The target is peptide deformylase.

Target sequence: MAILPIRHYPDPVLKNKSEPILTITEEIKTLAADMAETMYAAPGVGLAAPQVGINKKLVVMDCAPKENPELIVAINPEIIEREGDSFEEEGCLSVPGYYCRIKRNSHVKVRYQNLEGQTVEREATGLLAIAFQHEIDHLHGLLFVDHLSSLKKNMFRKKYQKIQRQQEQEL

Starting binder sequence: QPSEADLRYRAYQALRRAFERFIAAIYRRAGRRRSRESRRARERRLDRLEARLERRFRELMPERFGNFDF

Here is the predicted structure of the unmutated complex.
């Protein structure tokens, strides 16, 4: 398993729409494993294939406690039901150091294929519901900051430039 | 019943909200202009203060709550 380079805003690969995975090949299984290793090493609780430069509909997530991991590999995930509201802080491995509150649904039902090719339907609340919505957005070329109003997007750009300068100085 | 992960996540979010209130209170008190301080100088001072406090928050929280980045 390998650690893949994580792509950062404003890399254009993050804006591309991802293509469905029609066949679960050994390459796809290797990509899922590499993405999981990359997610754990970052560390994070989710990673979408565009974040490692690959525009395919593949997501990995693990929202469980570290002591009892529960890796989810979701191929071609689709939200089929959503309800309720949440407004919690999010961060993104592709927008390092920036955090803001994002309006999400508090409950989602997601349909996806696992690595065995089986269709799975999963209901999610809490952190996992946010993770599914955040990661599926990546497959559609959307970052969490794209949910911000125009005013807040301008504030994001200014603050992120400052964060990037500070991170460069600390290297 | 909420899972352990959901409870830890909710505790993190509650602490984050408390920290945001703390930052707001600091801005209210420290945001007053000092003698001979321009508007831009005040903005830079407040930005540096917020950056230091945010950095401290981010340094302390992963060990206690884990990391919630996507």
């Amino acid at each position: 398993m390998a650690i893949l380079p994580i792509r950062h805003y404003p890399d254009p690969v993050l804006k591309n729409k991802s293509e469905p995975i029609l066949t679960i090949t050994e390459e796809i299984k290797t990509l899922a494993a590499d993405m999981a290793e990359t997610m754990y090493a970052a560390p994070g609780v989710g990673l979408a294939a565009p974040q490692v430069g690959i525009n395919k509909k593949l997501v990995v997530m693990d929202c469980a406690p570290k002591e009892n991991p529960e890796l989810i590999v979701a191929i071609n995930p689709e939200i089929i039901e959503r309800e309720g509201d949440s407004f919690e802080e999010e961060g993104c491995l592709s927008v390092p150091g920036y955090y803001c509150r994002i309006k999400r649904n508090s409950h989602v039902k997601v349909r996806y294929q696992n690595l065995e090719g089986q269709t799975v339907e999963r209901e999610a609340t809490g952190l996992l519901a946010i993770a599914f919505q955040h990661e599926i957005d990546h497959l559609h070329g959307l970052l969490f900051v794209d949910h911000l109003s125009s005013l807040k997007k301008n504030m994001f750009r200014k603050k992120y430039q400052k964060i990037q300068r500070q991170q460069e100085q600390e290297l | 019943q909420p899972s352990e992960a959901d409870l830890r996540y909710r505790a993190y979010q509650a602490l984050r909200r408390a920290f945001e209130r703390f930052i707001a209170a600091i801005y209210r008190r420290a945001g007053r202009r000092r003698s001979r301080e321009s508007r831009r100088a005040r903005e830079r001072r407040l930005d540096r203060l917020e950056a230091r406090l945010e950095r401290r928050f981010r340094e302390l929280m992963p060990e206690r709550f884990g990391n919630f980045d996507f």

All structures and effects described here are predictions, and none rests on a binding measurement.

## Trial 1: Positions 58 and 69

The binder receives R58->Q and D69->I. R58 forms a salt bridge with target E89 and rests against Y99, while D69 touches target L93 and hydrogen-bonds to Y99. Predicted affinity is essentially unchanged. Q58 keeps the Y99 contact, and I69 lies against target C92 and L93, preserving a backbone hydrogen bond to V45. Nonpolar contact may offset the lost polar bonds. Only mutations from trials that raise predicted affinity are carried forward, so the starting design remains the running best.

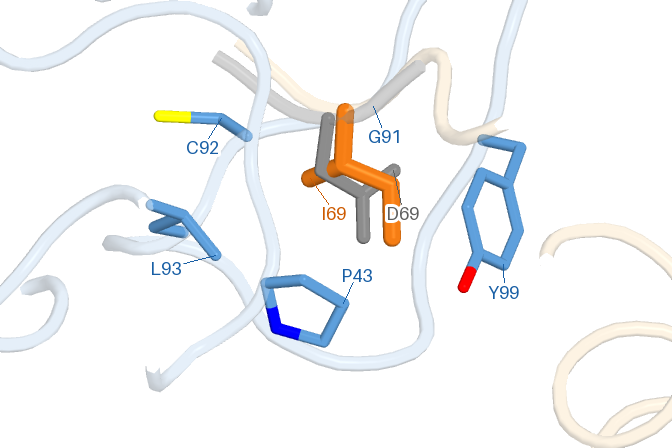
D69->I near target C92, L93 and Y99, with the old side chain gray, the new one orange and target residues blue. The close-ups each come from a single predicted structure, whose polar contacts are dashed; the text follows the consensus of the predictions, so the two can differ.

## Trial 2: Positions 58 and 69 again

R58->E and D69->A replace the same partners of target E89, L93 and Y99. Predicted affinity decreases sharply, and no reliable pose emerges. An acid at binder position 58 may repel target E89, and alanine offers L93 little surface, but the two effects cannot be separated.

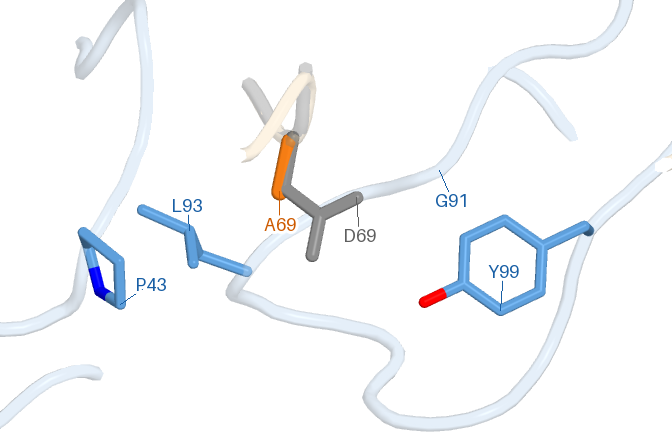
D69->A near target L93 and Y99.

## Trial 3: Positions 20 and 70

The mutations are E20->L and F70->M. Binder E20 pairs with target R101 but sits near the like-charged E89. F70 occupies a pocket formed by target V45, E90, L127, I130, A131 and H134. Predicted affinity holds about steady. L20 sheds both attraction and repulsion, and M70 reaches the same pocket residues except L127, suggesting that another large hydrophobic side chain can serve.

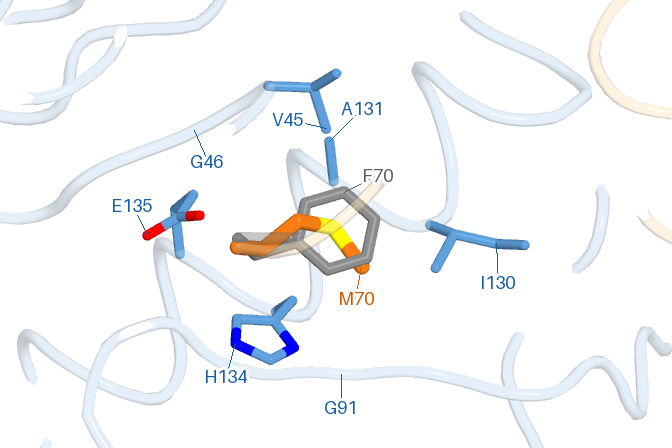
F70->M among target V45, I130, A131 and H134.

## Trial 4: Positions 5 and 20

A5->G removes a binder methyl group lying against target A64 and P65, and E20->S removes the partner of target R101. Predicted affinity decreases. S20 hydrogen-bonds to target E89, but G5 only grazes P65. Glycine may cost both packing and helix stability.

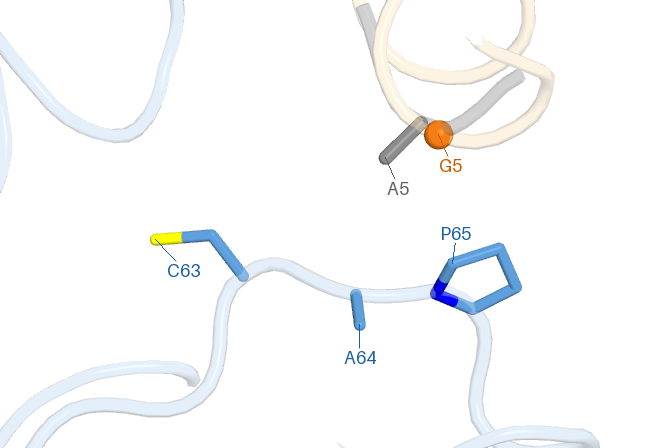
A5->G beside target A64 and P65.

## Trial 5: Positions 9 and 69

This trial combines Y9->F and D69->T. Binder Y9 rests on target L127 and I130, and D69 contacts target L93 and Y99. Predicted affinity increases, making this the running best. F9 keeps its partners and adds target E88, while T69 lies against target C92 and L93. Dropping a hydroxyl and a charge beside nonpolar surfaces plausibly makes burial easier, though neither mutation is tested alone.

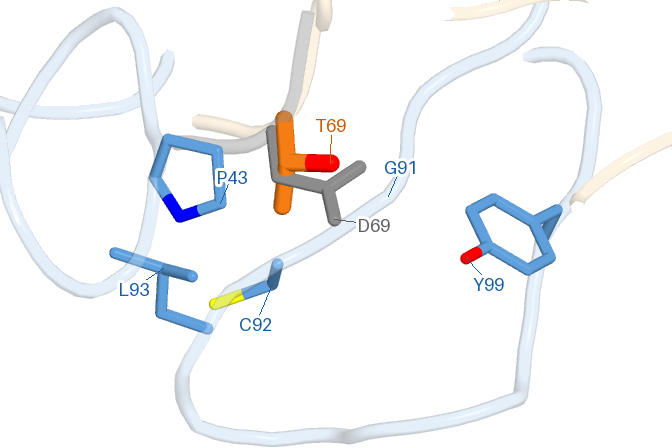
D69->T near target C92, L93 and Y99.

## Trial 6: Positions 12, 68 and 70

Y12->R, F68->W and F70->H alter the binder's aromatic contacts. Y12 hydrogen-bonds to target E89, F68 touches target L127, and F70 fills the pocket. A large decrease in predicted affinity follows, with no dependable pose. Polar histidine may suit the largely hydrophobic pocket poorly, although either other mutation could contribute.

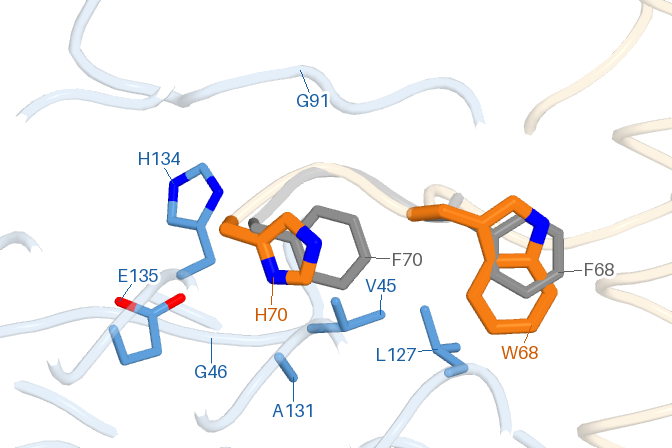
F70->H and F68->W near target V45, L127 and H134.

## Trial 7: Positions 13, 47 and 50

The binder takes Q13->H, D47->M and E50->D. Q13 hydrogen-bonds to target R101 and the E89 backbone, D47 pairs with target K162, and E50 brushes target K159. Predicted affinity decreases steeply, and the binder's placement becomes uncertain. Disturbing polar contacts on both binder helices at once may be responsible.

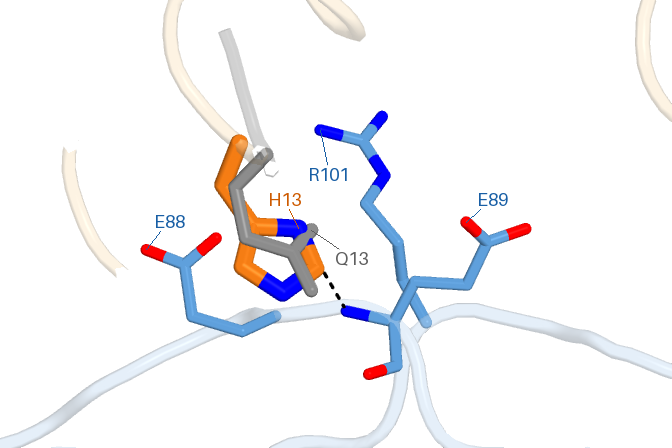
Q13->H near target E88, E89 and R101.

## Trial 8: Positions 16 and 17

R16->V and R17->Y replace binder arginines that form salt bridges with target E89 and E88, respectively. Predicted affinity decreases greatly, leaving no trustworthy pose. Neither replacement carries a charge, so these neighboring target acids probably lose valuable partners.

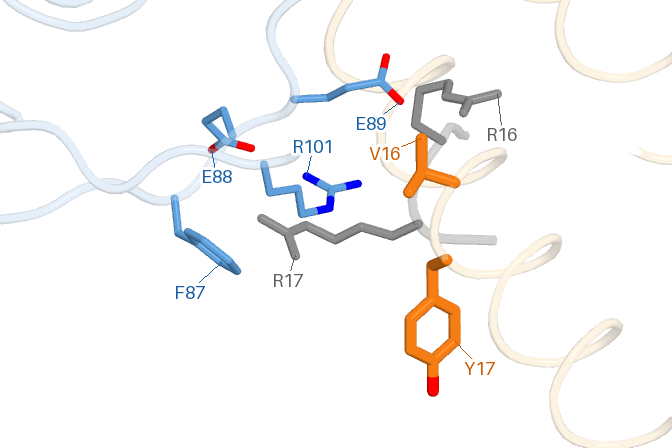
R17->Y and R16->V, laid onto the earlier design's pose, near target E88, E89 and R101.

## Trial 9: Positions 20, 51 and 58

Here the mutations are E20->R, A51->I and R58->Q. Binder E20 lies between target E89 and R101, A51 has no steady partner, and R58 bridges to E89. Predicted affinity increases, and all three enter the running best. R20 forms a salt bridge with target E89 and hydrogen-bonds to the Y99 backbone. I51 reaches K162, I163 and Q166 on a target helix, while Q58 stays against Y99. The gain probably reflects repulsion turned into attraction, added packing, or both.

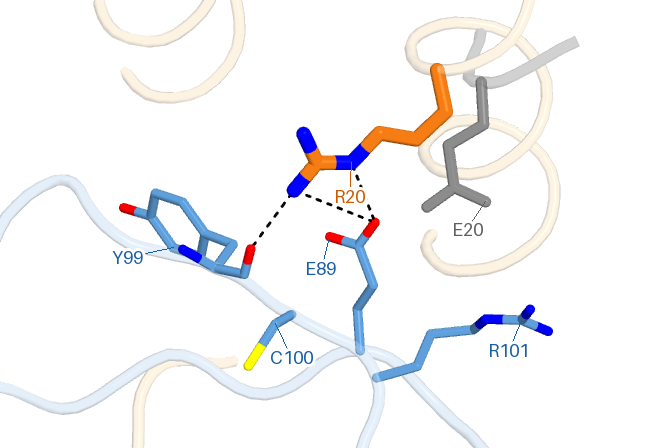
E20->R near target E89, Y99 and R101.

## Trial 10: Positions 4 and 16

E4->S shortens a binder side chain resting on target P65, and R16->I replaces one paired with target E89. The result is a large decrease in predicted affinity. S4 scarcely reaches P65, and I16 touches E89 without a salt bridge. As in trial 8, the lost charge at position 16 is a likely cause.

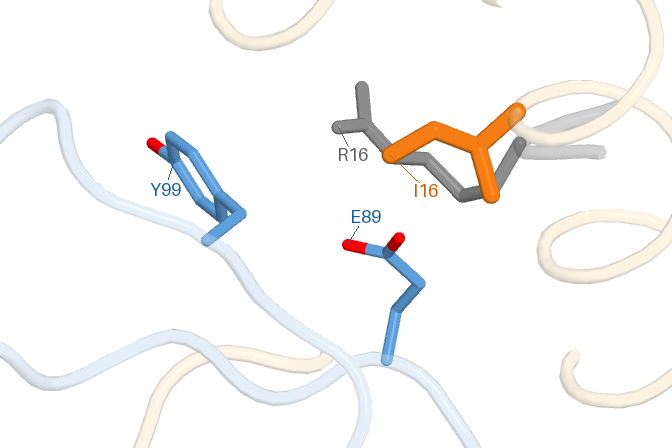
R16->I near target E89 and Y99.

## Trial 11: Positions 16, 47 and 58

R16->Q, D47->E and Q58->D change binder residues that contact target E89, K162 and Y99, respectively. Predicted affinity decreases sharply, and no convincing pose is found. E47 retains its charge, so suspicion falls more on removing a cation and adding an acid near target E89.

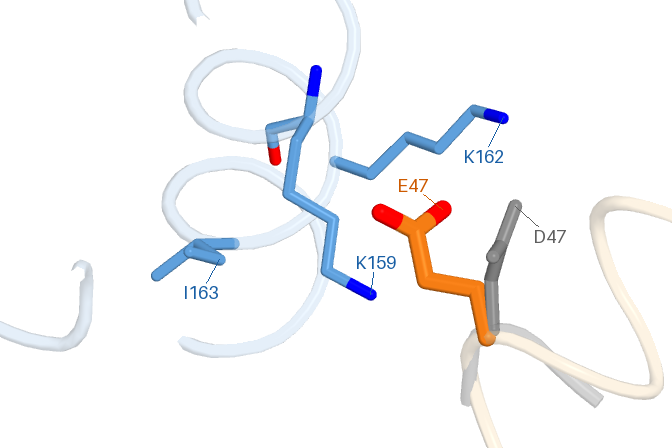
D47->E, laid onto the earlier design's pose, near target K159, K162 and I163.

## Trial 12: Positions 47 and 50

D47->L and E50->I replace the binder acids paired with target K162 and K159. Predicted affinity decreases substantially. L47 still touches K162, but I50 has no steady contact and both salt bridges are gone. These lysines appear to favor opposite charges over hydrophobic surface.

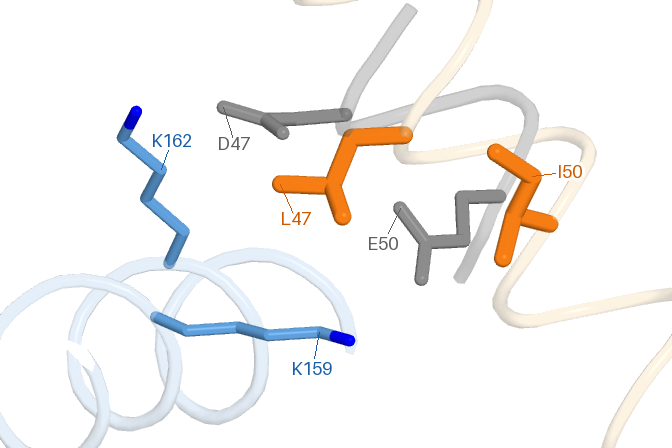
D47->L and E50->I beside target K159 and K162.

## Trial 13: Positions 17 and 70

The next pair is R17->I and F70->N. In the running best, binder R17 only skims target E88, whereas F70 fills the pocket. There is a steep decrease in predicted affinity. I17 finds no steady partner. N70 makes backbone hydrogen bonds to target Q51, G91 and L93, but its packing shrinks to H134. Such bonds apparently cannot replace a filled pocket.

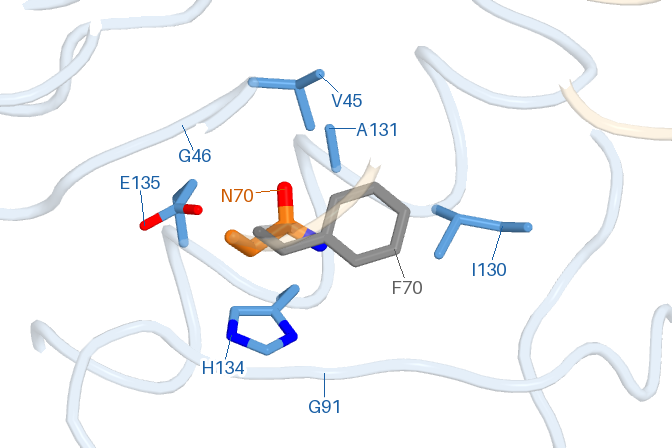
F70->N among target V45, I130, A131 and H134.

## Trial 14: Positions 20 and 52

R20->V and R52->S remove two binder arginines. R20 bonds to target E89 and the Y99 backbone, while R52 lightly touches target Q166 and E170. Predicted affinity decreases greatly. S52 hydrogen-bonds to Q166 and E170, but V20 has no steady contact. Losing R20 likely matters more, now that binder position 58 no longer pairs with E89.

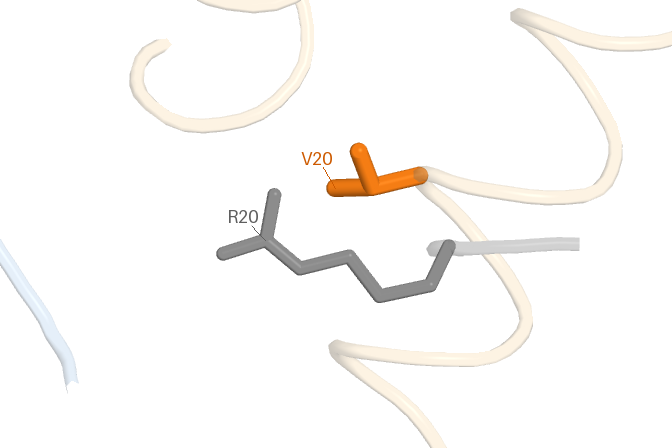
R20->V, with the old binder laid onto the new pose and no target residue close enough to draw.

## Trial 15: Positions 33 and 62

The binder receives R33->E and P62->Q. R33 lies in a loop without steady target contact, and P62, in the second helix, brushes target K66. Predicted affinity increases, and both mutations join the running best. Q62 rests against target P43, and replacing proline may also steady the helix. E33 stays out of contact, so the contacts cannot explain any share it has.

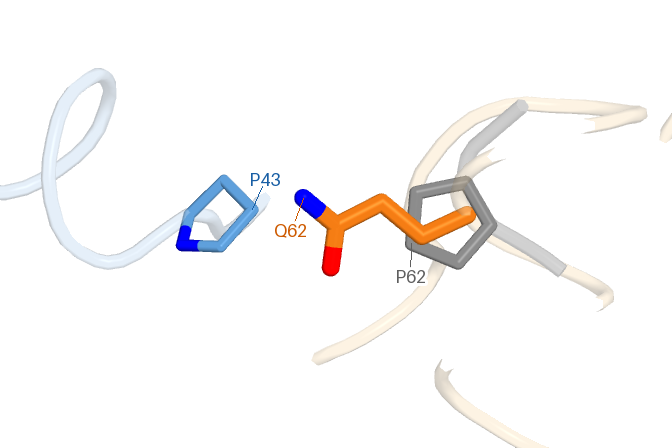
P62->Q beside target P43.

## Trial 16: Positions 6 and 12

D6->N and Y12->N change binder residues with only marginal contacts, D6 to target G126 and L127, and Y12 to target Y99. Predicted affinity decreases. N6 hydrogen-bonds to the L127 backbone, N12 has no steady partner, and binder R16 and R20 lose their contacts with Y99. The tyrosine may help position these arginines.

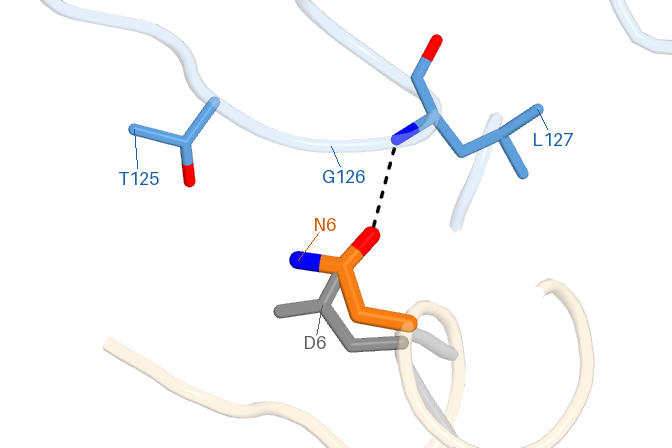
D6->N near target G126 and L127.

## Trial 17: Positions 20, 58 and 67

This trial makes R20->E, Q58->E and N67->R. Binder R20 pairs with target E89, Q58 rests on target Y99, and N67 touches target P43. A decrease in predicted affinity results. R67 spreads over target Y40, P43, G44 and V45 and forms a salt bridge with D62. E20 regains target R101 but again faces E89, and E58 adds another acid nearby. Repulsion plausibly outweighs the new contacts.

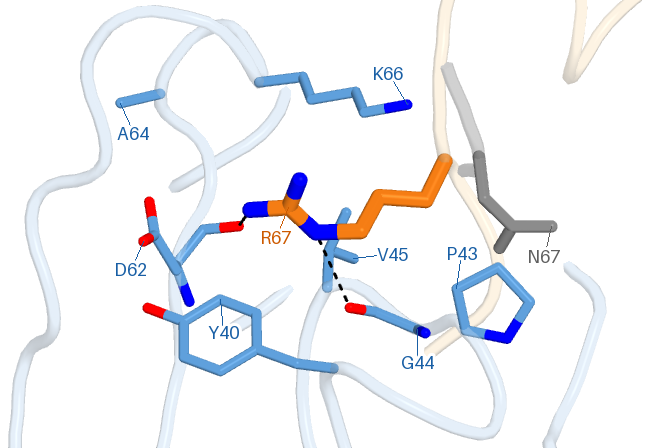
R67 replacing N67 near target Y40, P43, G44, V45 and D62.

## Trial 18: Positions 20, 47 and 51

R20->W, D47->W and I51->T affect the binder's salt bridges to target E89 and K162 and its packing against target K162, I163 and Q166. Predicted affinity decreases. W47 covers K159, K162 and I163, but W20 only grazes E89 and K159, and T51 retains just Q166. Aromatic bulk seems not to repay the lost charge pairs and isoleucine contacts.

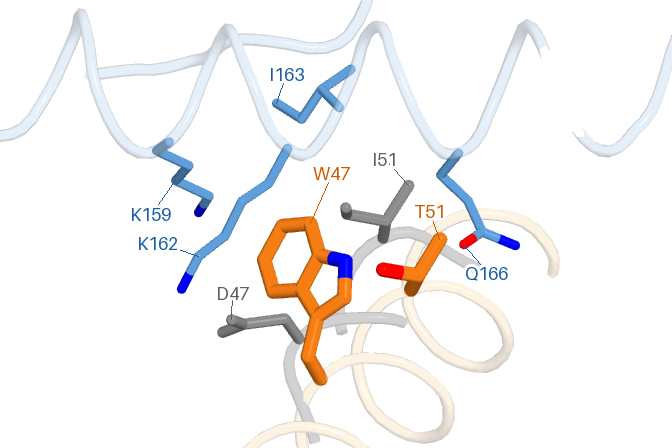
D47->W and I51->T near target K159, K162, I163 and Q166.

## What the target favors

The overall best design comes from trial 15 and carries Y9->F, E20->R, R33->E, A51->I, R58->Q, P62->Q and D69->T. Its predicted affinity is far higher than that of the starting design, and its modelled interface is confident.

Final binder sequence: QPSEADLRFRAYQALRRAFRRFIAAIYRRAGRERSRESRRARERRLDRLEIRLERRFQELMQERFGNFTF

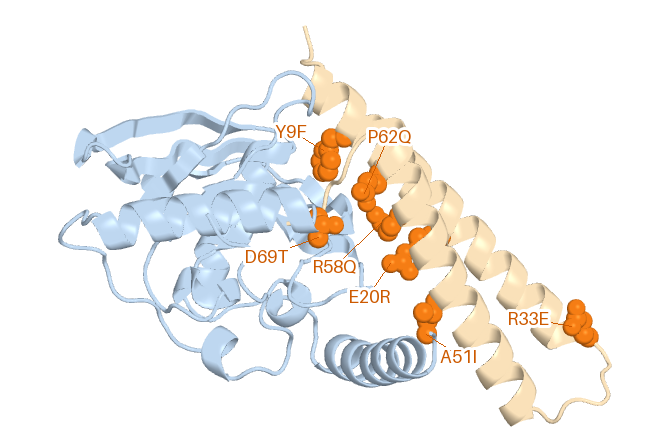
The final complex, with the target pale blue, the binder pale orange and side chains that differ from the start as orange spheres.

Because the mutations come in groups, individual preferences remain inferences. The predictions favor a large hydrophobic residue at binder position 70, phenylalanine or possibly methionine, in the pocket lined by target V45, I130, A131 and H134. Beside it, threonine at 69 suits target C92 and L93, and phenylalanine at 9 suits target L127 and I130.

Target E88 and E89 favor binder arginines at 16, 17 and 20, with Q13 bonding to the E89 backbone. The target helix bearing K159 and K162 favors acids at binder positions 47 and 50, with isoleucine at 51 reaching target I163. Binder Q58 and Q62 fit against target Y99 and P43.

The predictions argue against polar side chains in the pocket, acids at binder positions 20 and 58, glycine at 5, and trading the salt bridges at 16, 47 and 50 for hydrophobic bulk.